# A nanobody against the negative regulator of sigma-B

The target is the negative regulator of sigma-B, a phosphoserine phosphatase from Bacillaceae.

Target sequence, possibly a single domain: MTLSNQSDKKIDIYGYQVPKKSQVICGDRYFWIDTKDYFLCVLSDGLGSGEAAYMASSAVIREIEQSHDEDVQTLMEKCNKALKSTRGAAVAIIKVYYKSREFVYSCVGNLNFYLFYPSDKLIYPLPVMGYLSGKPQRFNTQRYSYVPNSKFLFHSDGVEPRSIKSLLRTSMSLDELVVRVRQNEHLRTDDFTFIAGFLS

Starting nanobody, numbered sequentially along the chain: QVQLQESGGGLVQAGGSLRLSCAGSGRTDDIETAAWFRQAPGKEREFVSSIEFRLGDTVYRDSVKGRFTIARDNAANAVYLQMNSLKPEDTAVYYCAARDPGGSYRYWGQGTQVTVSS

Backbone model:
């Protein structure tokens, strides 16, 4: 028997990505940072494919690396400015505040975030249609509470799970959730990217 | 598996310079970005600078722009941080970190101490 020394962890997280079948470079990019006070994760899907999409999503990642201590609304505005010289990208950001057990989410474009409470409630903050490219953009930045043992799935449009609530409800470990999401990887028609997490 | 080793830390007077090095070994082919983080006593680890290997793009924390320069030496499989005009506020343990294309920084060195005396 092997025991893990993860008793002080506030989040278990797993990220996974495979490019569109015709590509070796992925236009989706993701990045997270976990501090003692907060966890921040960005997912970006660059418009187009290949190198152009990668350049766009990379601009988003660079901005988040520099500014992750800012609030989500400010980060979305900075990402928009950073995308001015690119073809643009879908951008979604979640920031989880451990002390208050809240999260803040904002998304522009075809990216999805779902959080499942142990009480059998599913939270799906709605994205704003469009993409960021440095032009004026409306944001819908929303704040929610979470409780211990909440589970989440954050994914690009290349990941198409059939029943999100059932998937999150019945996956008893992060490893199980990851295996079940990956089952449809071979059917992908786009970059296949997701981040799964279990909150304590 | 990737292993990172920092060197070049030390004690320096304010206004001085140091050059940190990060040597990578192991399975480094998939590394996309290398970065420097730092942690002062009683504070959280904070981002300092990164270099993205495919595009050559660099990022700097605002408080170090114009004073610090990150660079990659592909032949030596190494990344450097040139730190000029050092201030006591730069005193910290400096960590080298690396990440693959999809991800978070998951490879970390053990750190090198930089102490800037006034």
């Amino acid at each position: 028997m092997t025991l893990s020394n993860q008793s002080d962890k506030k989040i278990d997280i797993y990220g996974y990505q495979v490019p569109k079948k015709s590509q070796v470079i992925c236009g989706d990019r993701y990045f997270w940072i976990d501090t003692k006070d907060y966890f921040l994760c960005v997912l970006s899907d660059g418009l187009g494919s290949g190198e152009a999409a990668y350049m766009a999503s990379s601009a988003v990642i660079r901005e988040i690396e520099q500014s992750h201590d800012e609030d989500v609304q400010t980060l979305m505005e900075k990402c928009n400015k950073a995308l001015k010289s690119t073809r643009g990208a879908a951008v979604a950001i979640i920031k989880v505040y451990y002390k208050s057990r809240e999260f803040v989410y904002s998304c522009v474009g075809n990216l999805n975030f779902y959080l499942f409470y142990p009480s059998d409630k599913l939270i799906y903050p709605l994205p704003v249609m469009g993409y960021l490219s440095g032009k004026p953009q409306r944001f819908n930045t929303q704040r929610y509470s979470y409780v211990p043992n909440s589970k989440f799935l954050f994914h690009s449009d290349g990941v198409e799970p059939r029943s999100i609530k059932s998937l999150l409800r019945t996956s008893m470990s992060l490893d199980e959730l990851v295996v079940r999401v990956r089952q449809n990887e071979h059917l992908r028609t786009d970059d296949f990217t997701f981040i799964a997490g279990f909150l304590s | 598996q990737v292993q990172l080793q920092e060197s070049g830390g030390g004690l320096v007077q304010a206004g001085g310079s140091l050059r940190l090095s990060c040597a990578g070994s192991g399975r480094t082919d998939d590394i996309e970005t290398a970065a420097w983080f730092r942690q002062a006593p009683g504070k959280e680890r904070e981002f300092v600078s990164s270099i993205e290997f495919r595009l050559g793009d660099t990022v700097y924390r605002d408080s170090v722009k114009g004073r610090f320069t990150i660079a990659r030496d592909n032949a030596a499989n190494a990344v450097y941080l040139q730190m000029n005009s050092l201030k006591p506020e730069d005193t910290a343990v400096y960590y080298c970190a690396a990440r693959d294309p999809g991800g978070s920084y998951r490879y970390w060195g053990q750190g090198t101490q930089v102490t800037v005396s006034s």

All structures and outcomes here are computed rather than measured, so read every effect on binding as a prediction.

## CDR2 and CDR3 against helix and strand

Q: Round 1 pairs R54L in CDR2 with G102V in CDR3. How does the nanobody fare?

A: It comes out behind the starting design in the prediction. Binder Arg54 originally rests against target Ile25 and Tyr54 and forms a salt bridge with Glu51, while binder Gly102 hydrogen-bonds through its backbone to target Tyr30. Leucine cannot make that salt bridge, and branched valine restricts the backbone. The variant has no reliable docking position, and either edit could be responsible.

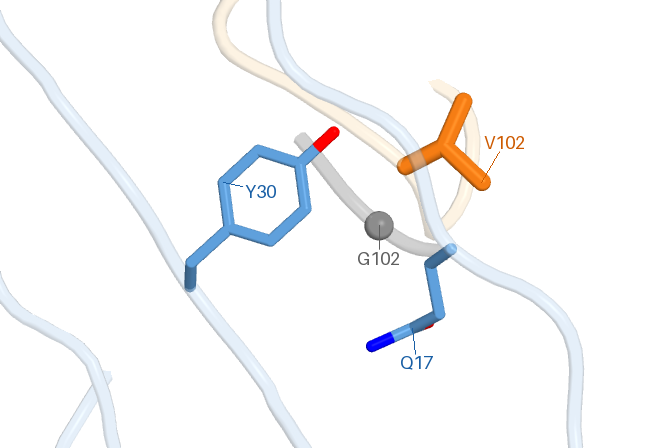
G102V beside target Gln17 and Tyr30, with the old side chain in gray, the new in orange and target residues in blue. Here and below, any dashes link polar atoms that lie close in one sampled model; the text goes by what most predictions agree on, which may be fewer bonds.

Q: What happens in round 2, with E52R in CDR2 and G102A in CDR3?

A: The modelled interface deteriorates, leaving the binder's placement uncertain. Binder Glu52 had hydrogen-bonded to Tyr54 on the target helix. Arginine reverses its charge near target Arg62, which may be unfavorable, though the alanine could also disturb the backbone bond to target Tyr30.

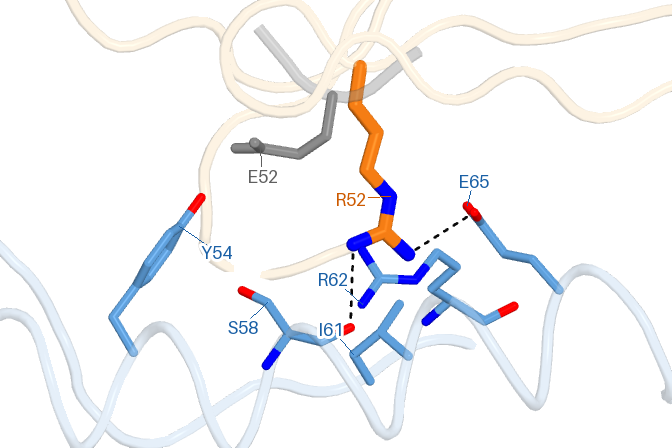
E52R among target Tyr54, Ser58, Ile61, Arg62 and Glu65.

Q: Round 3 combines R54E in CDR2 with G103K in CDR3. What is the result?

A: This variant is less likely to bind, by the model, and finds no convincing pose. Binder Glu54 would face target Glu51 with a like charge in place of a salt bridge. Lysine also adds a long side chain where binder Gly103 only grazed target Tyr30 and Phe31. The two effects cannot be separated.

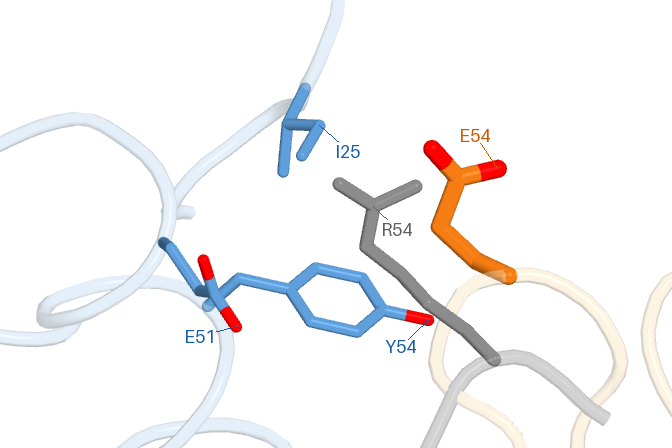
R54E near target Ile25, Glu51 and Tyr54.

## Around target Arg29 and Tyr54

Q: Round 4 shortens a CDR1 side chain with E32D. Does it matter?

A: The edit is predicted to be harmless, but brings no clear gain and is not kept. Binder Asp32 preserves the salt bridge to target Arg29 while losing glutamate's hydrogen bond to target Tyr54. Framework Glu44 also loses its bond to the backbone of target Lys36. Here the charge pairing seems to matter more than either hydrogen bond.

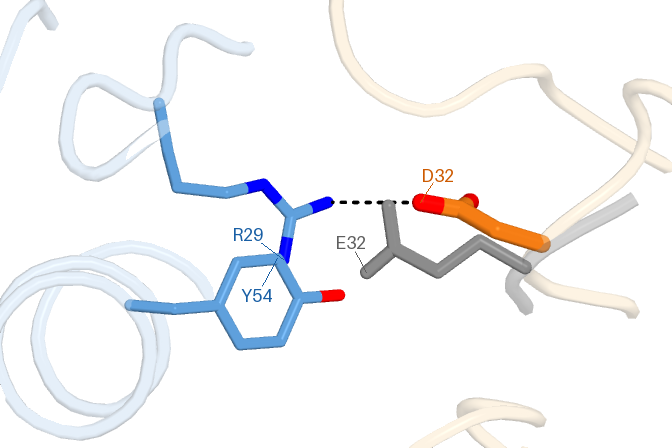
E32D with target Arg29 and Tyr54.

Q: What does R99E, a charge reversal in CDR3, do in round 5?

A: It is predicted to be harmful, and the complex can no longer be modelled with confidence. Binder Arg99 sits near the like-charged target Arg29, but it also lies against Phe31 and forms a salt bridge with Glu65. Glutamate would relieve one repulsion while creating another with Glu65, apparently a poor trade.

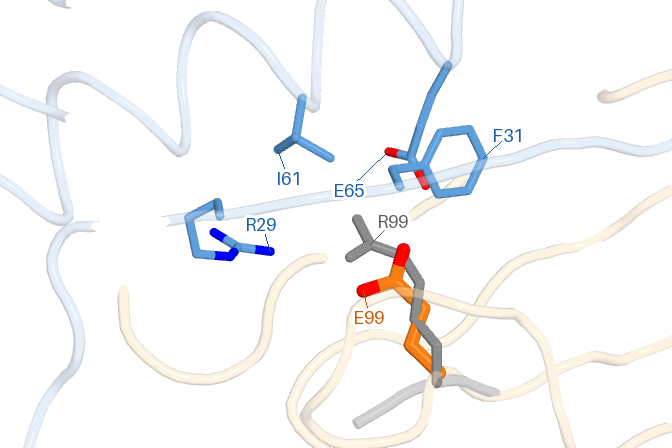
R99E overlaid on the earlier design's pose, with target Arg29, Phe31, Ile61 and Glu65.

Q: Round 6 brings L55G in CDR2 and S104E in CDR3. How do they compare with the start?

A: The pair falls behind in the prediction, with no dependable pose. Glycine removes the nonpolar side chain that binder Leu55 laid against target Tyr54 and Met55. Glutamate puts a larger, charged group where binder Ser104 touched target Trp32. Either could be costly.

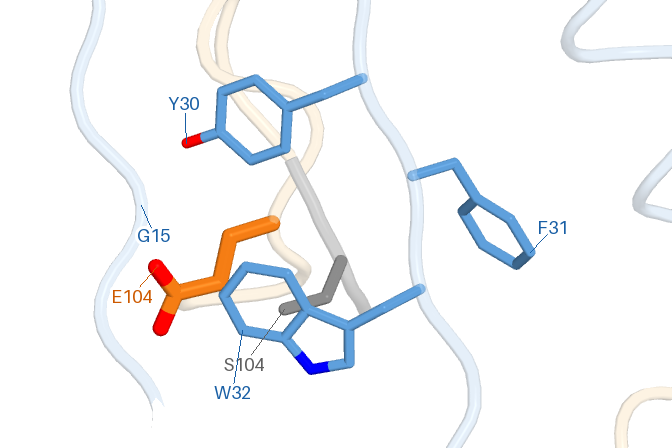
S104E beside target Gly15, Tyr30, Phe31 and Trp32.

## CDR3 along the target strand

Q: Round 7 removes a CDR3 side chain with S104G. What follows?

A: The modelled interface improves, and this becomes the best design so far. Binder residue 104 now only brushes target Trp32, but neighboring Gly103 gains a backbone-to-backbone hydrogen bond with that tryptophan. Glycine's small size and flexibility probably let the loop settle along the target strand.

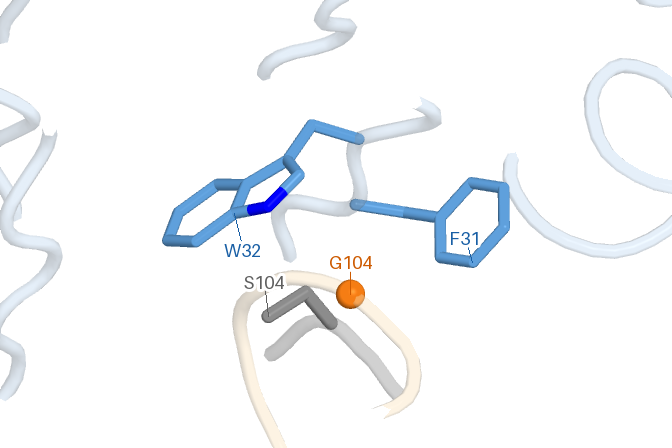
S104G next to target Phe31 and Trp32.

Q: With Gly104 in place, what does G102S do in round 8?

A: It comes out behind the best design so far in the prediction. Binder Gly102 has little contact with target Tyr30 in that design, whereas Ser102 makes backbone hydrogen bonds to both Tyr30 and Trp32. These added contacts do not explain the setback. The loop may need a shape that glycine adopts more easily.

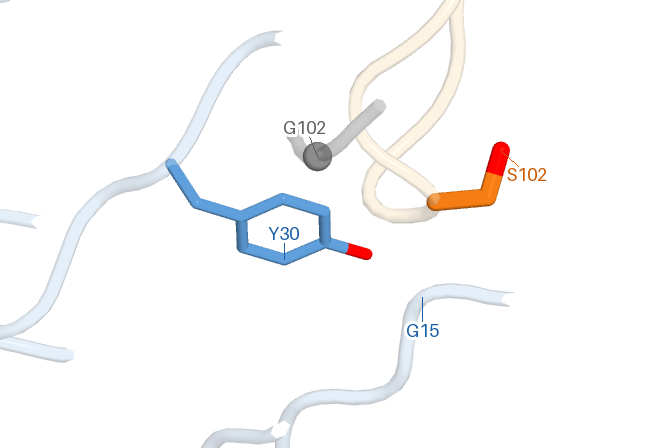
G102S near target Gly15 and Tyr30.

Q: Round 9 tries Y105N, farther along CDR3. What is the effect?

A: The variant is far less likely to bind, by the model, and its docking becomes uncertain. Binder Tyr105 sets its ring against target Phe31 and hydrogen-bonds to Glu65, linking the strand and the helix. Asparagine is polar too, but probably lacks the reach and surface to do both jobs.

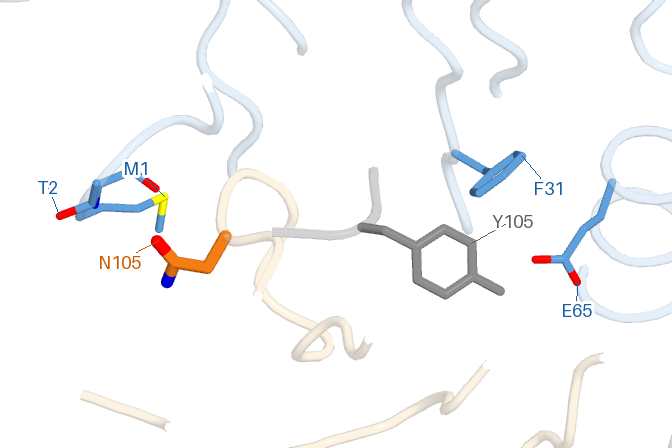
Y105N overlaid on the earlier design's pose, with target Met1, Thr2, Phe31 and Glu65.

## Target Arg62 and the neighboring strand

Q: Round 10 combines E32D in CDR1 with D57A in CDR2. Where does that leave the design?

A: It comes out far ahead in the prediction, and both edits join S104G in the best design so far. Binder Asp32 keeps the salt bridge to target Arg29. Binder Ala57 still touches target Arg62 but gives up aspartate's salt bridge, so the contacts offer no obvious reason for the gain. E32D alone was neutral in round 4, but that was before S104G, and neither edit can take sole credit.

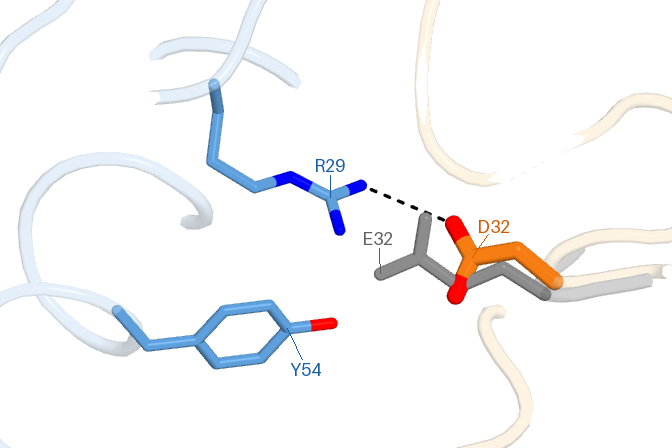
E32D with target Arg29 and Tyr54.

Q: What comes of G103R in CDR3 in round 11?

A: The modelled interface deteriorates sharply, and no trustworthy pose remains. Binder Gly103 had made backbone-to-backbone hydrogen bonds with target Tyr30 and Trp32. Such pairing brings the two chains close together, likely leaving too little room for arginine.

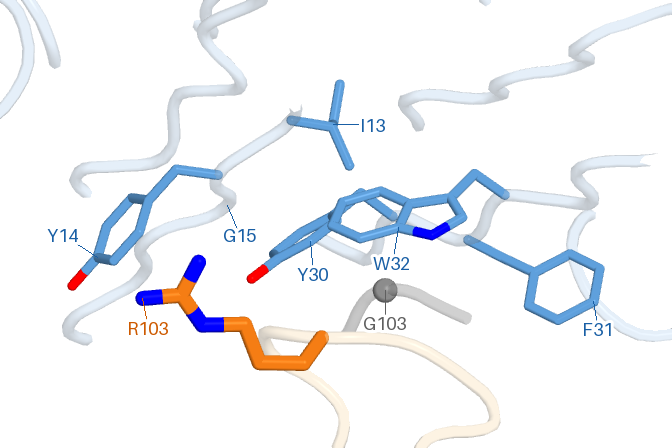
G103R overlaid on the earlier design's pose, near target Ile13, Tyr14, Gly15, Tyr30, Phe31 and Trp32.

Q: Round 12 places a proline in CDR2 with T58P. Does anything shift?

A: The prediction is essentially unchanged, and the edit is not carried forward. Threonine and proline alike make only glancing contact with target Arg62, which may explain the tolerance. Elsewhere, binder Asp62 gains a hydrogen bond to target Gln66, while binder Glu44 approaches the like-charged target Asp37.

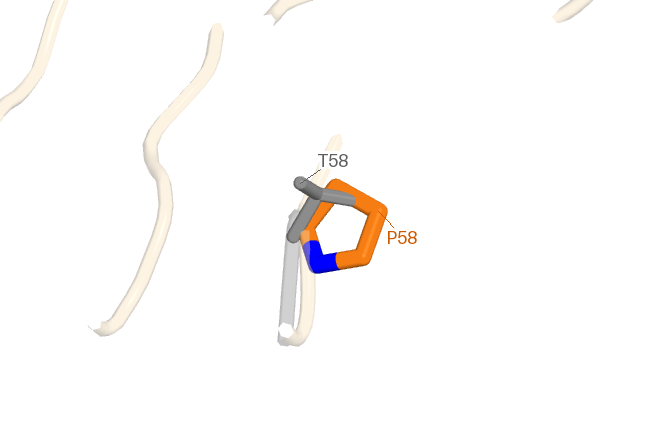
T58P, with no target residue close enough to be drawn.

## The helix face around Glu51 and Tyr54

Q: Round 13 replaces two binder arginines through R54S and R99N. How does the design respond?

A: It drops far behind in the prediction and cannot be placed reliably. Short, neutral side chains cannot reproduce the salt bridges from binder Arg54 to target Glu51 and from binder Arg99 to target Glu65. They also offer less surface to target Ile25, Tyr54 and Phe31. How the loss divides between the edits is unknown.

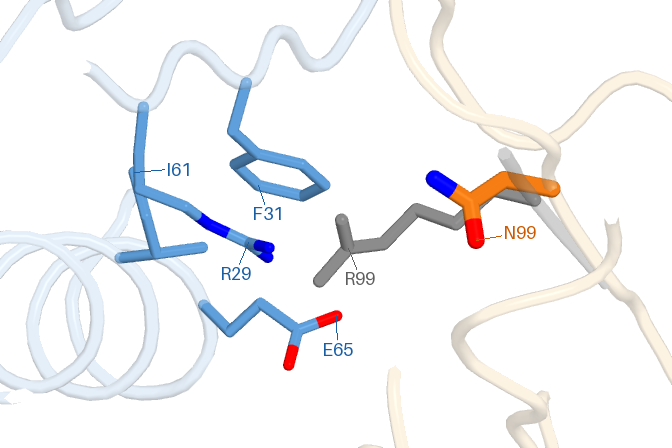
R99N overlaid on the earlier design's pose, with target Arg29, Phe31, Ile61 and Glu65.

Q: What about two aromatic rings, L55Y in CDR2 and G102F in CDR3, in round 14?

A: Together they are predicted to be very harmful, yielding no convincing complex. Tyrosine may fit less well than binder Leu55 against target Tyr54 and Met55. Phenylalanine may crowd the loop where binder Gly102 skimmed target Tyr30. Neither explanation is tested alone.

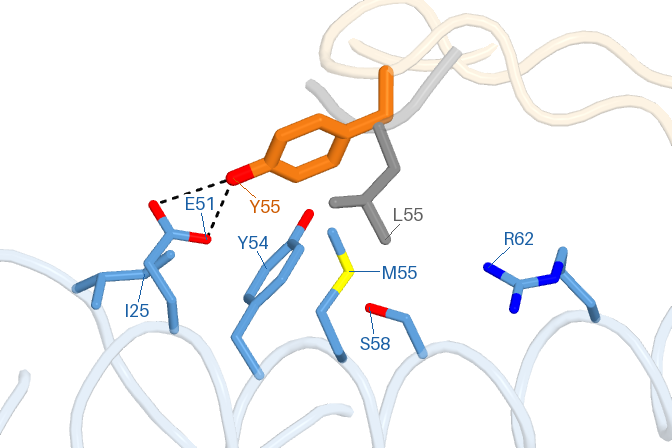
L55Y among target Ile25, Glu51, Tyr54, Met55, Ser58 and Arg62.

Q: Round 15 makes R54Y by itself. What happens?

A: The design is much less likely to bind, by the model. The new tyrosine touches target Ile25, Glu51 and Tyr54, but the salt bridge to Glu51 is gone. In CDR3, binder Pro101 gains a backbone hydrogen bond to target Tyr30 as Gly103 loses its own. Packing alone appears insufficient at position 54, consistent with the paired edits that put leucine, glutamate or serine there.

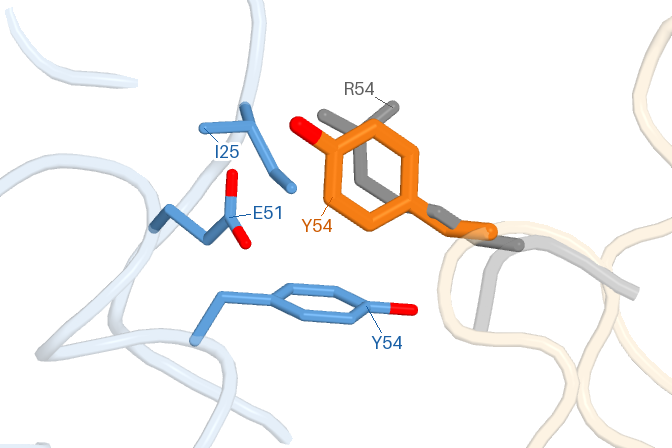
R54Y against target Ile25, Glu51 and Tyr54.

## CDR3 and the strand from Arg29 to Trp32

Q: Round 16 enlarges adjacent CDR3 residues with G102F and G103W. What does the model make of them?

A: The modelled interface deteriorates badly, leaving the pose unresolved. Binder Gly102 had lightly touched target Tyr30, and Gly103 had paired with the backbone of Tyr30 and Trp32. Two bulky rings probably prevent that close approach, though their separate costs are unclear.

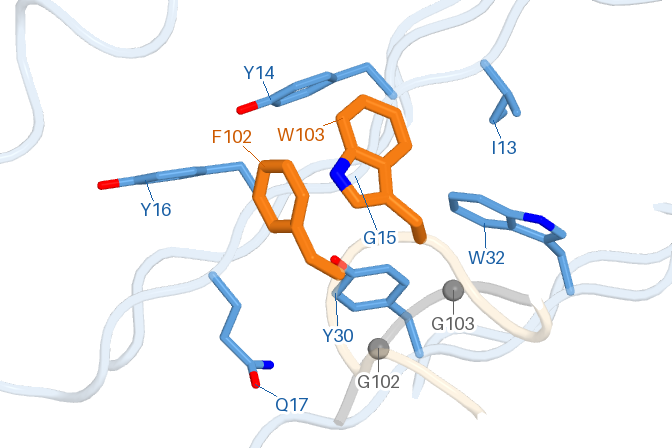
G102F and G103W overlaid on the earlier design's pose, near target Ile13, Tyr14, Gly15, Tyr16, Gln17, Tyr30 and Trp32.

Q: How do G104E and Y105F, both in CDR3, fare in round 17?

A: They come out far behind in the prediction, without a credible docking position. Glutamate adds bulk and charge where binder Gly104 just reached target Trp32. Phenylalanine retains the ring that binder Tyr105 laid against target Phe31 and Glu65, but lacks the hydroxyl for bonding to Glu65. Either edit could account for the loss.

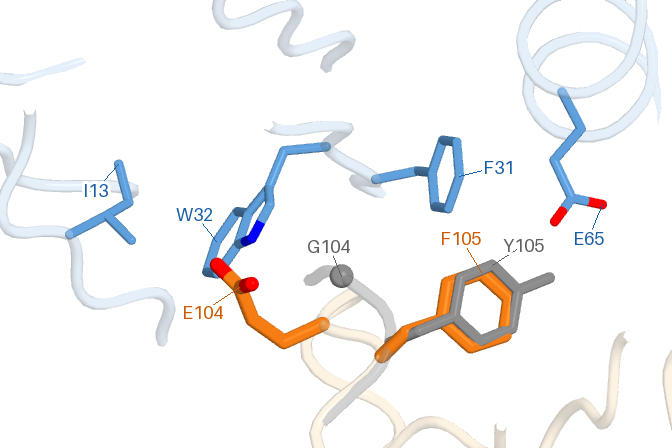
G104E and Y105F overlaid on the earlier design's pose, with target Ile13, Phe31, Trp32 and Glu65.

Q: Round 18 pairs A57E in CDR2 with P101S in CDR3. What is the outcome?

A: The pair is predicted to be helpful, and both edits are kept. Binder Glu57 lies against target Arg62 as alanine did, without forming a salt bridge. Binder Ser101 makes a backbone hydrogen bond to target Arg29, where proline only grazed Arg29 and Tyr30. Binder Glu44 also moves near the like-charged target Asp37. A more flexible CDR3 may help, but the gain belongs to the pair.

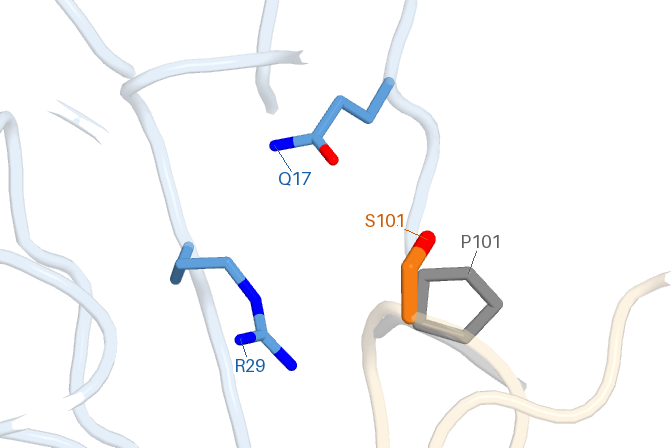
P101S beside target Gln17 and Arg29.

## The whole interface

The round 18 design is the best overall. It carries E32D, D57E, P101S and S104G relative to the start, comes out far ahead of it in the prediction, and has a confidently modelled interface.

Final sequence: QVQLQESGGGLVQAGGSLRLSCAGSGRTDDIDTAAWFRQAPGKEREFVSSIEFRLGETVYRDSVKGRFTIARDNAANAVYLQMNSLKPEDTAVYYCAARDSGGGYRYWGQGTQVTVSS

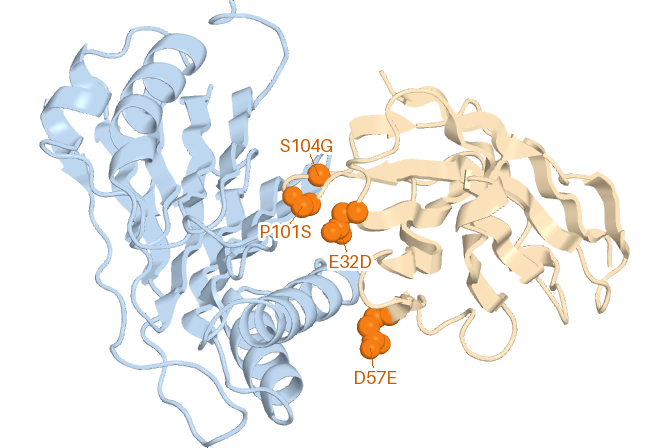
The final complex, with the target in pale blue, the binder in pale orange and side chains that differ from the start as orange spheres.

Along the target strand from Arg29 to Trp32, the predictions favor close backbone pairing with a small, flexible CDR3: Ser101 followed by glycines at 102, 103 and 104. Beside that stretch, they favor binder Arg99 and Tyr105, each resting on target Phe31 and engaging Glu65. Binder Phe47 and Ser50 also meet Glu65.

Along the helix, the favored design uses binder Arg54 to pair with target Glu51 and nonpolar Leu55 to cover target Tyr54 and Met55. Acidic binder residues at 32 and 52 both pair with target Arg29 and hydrogen-bond to target Tyr54, with Glu52 also bridging to Arg62. Binder position 57 needs no salt bridge in these models, and position 58 tolerates proline.

The predictions argue against adding side chains to the CDR3 glycines, removing the positive charge at binder position 54, reversing it at 99, or trading Tyr105 for a short polar residue. They favor fit and charge pairing at these sites over simply adding contacts.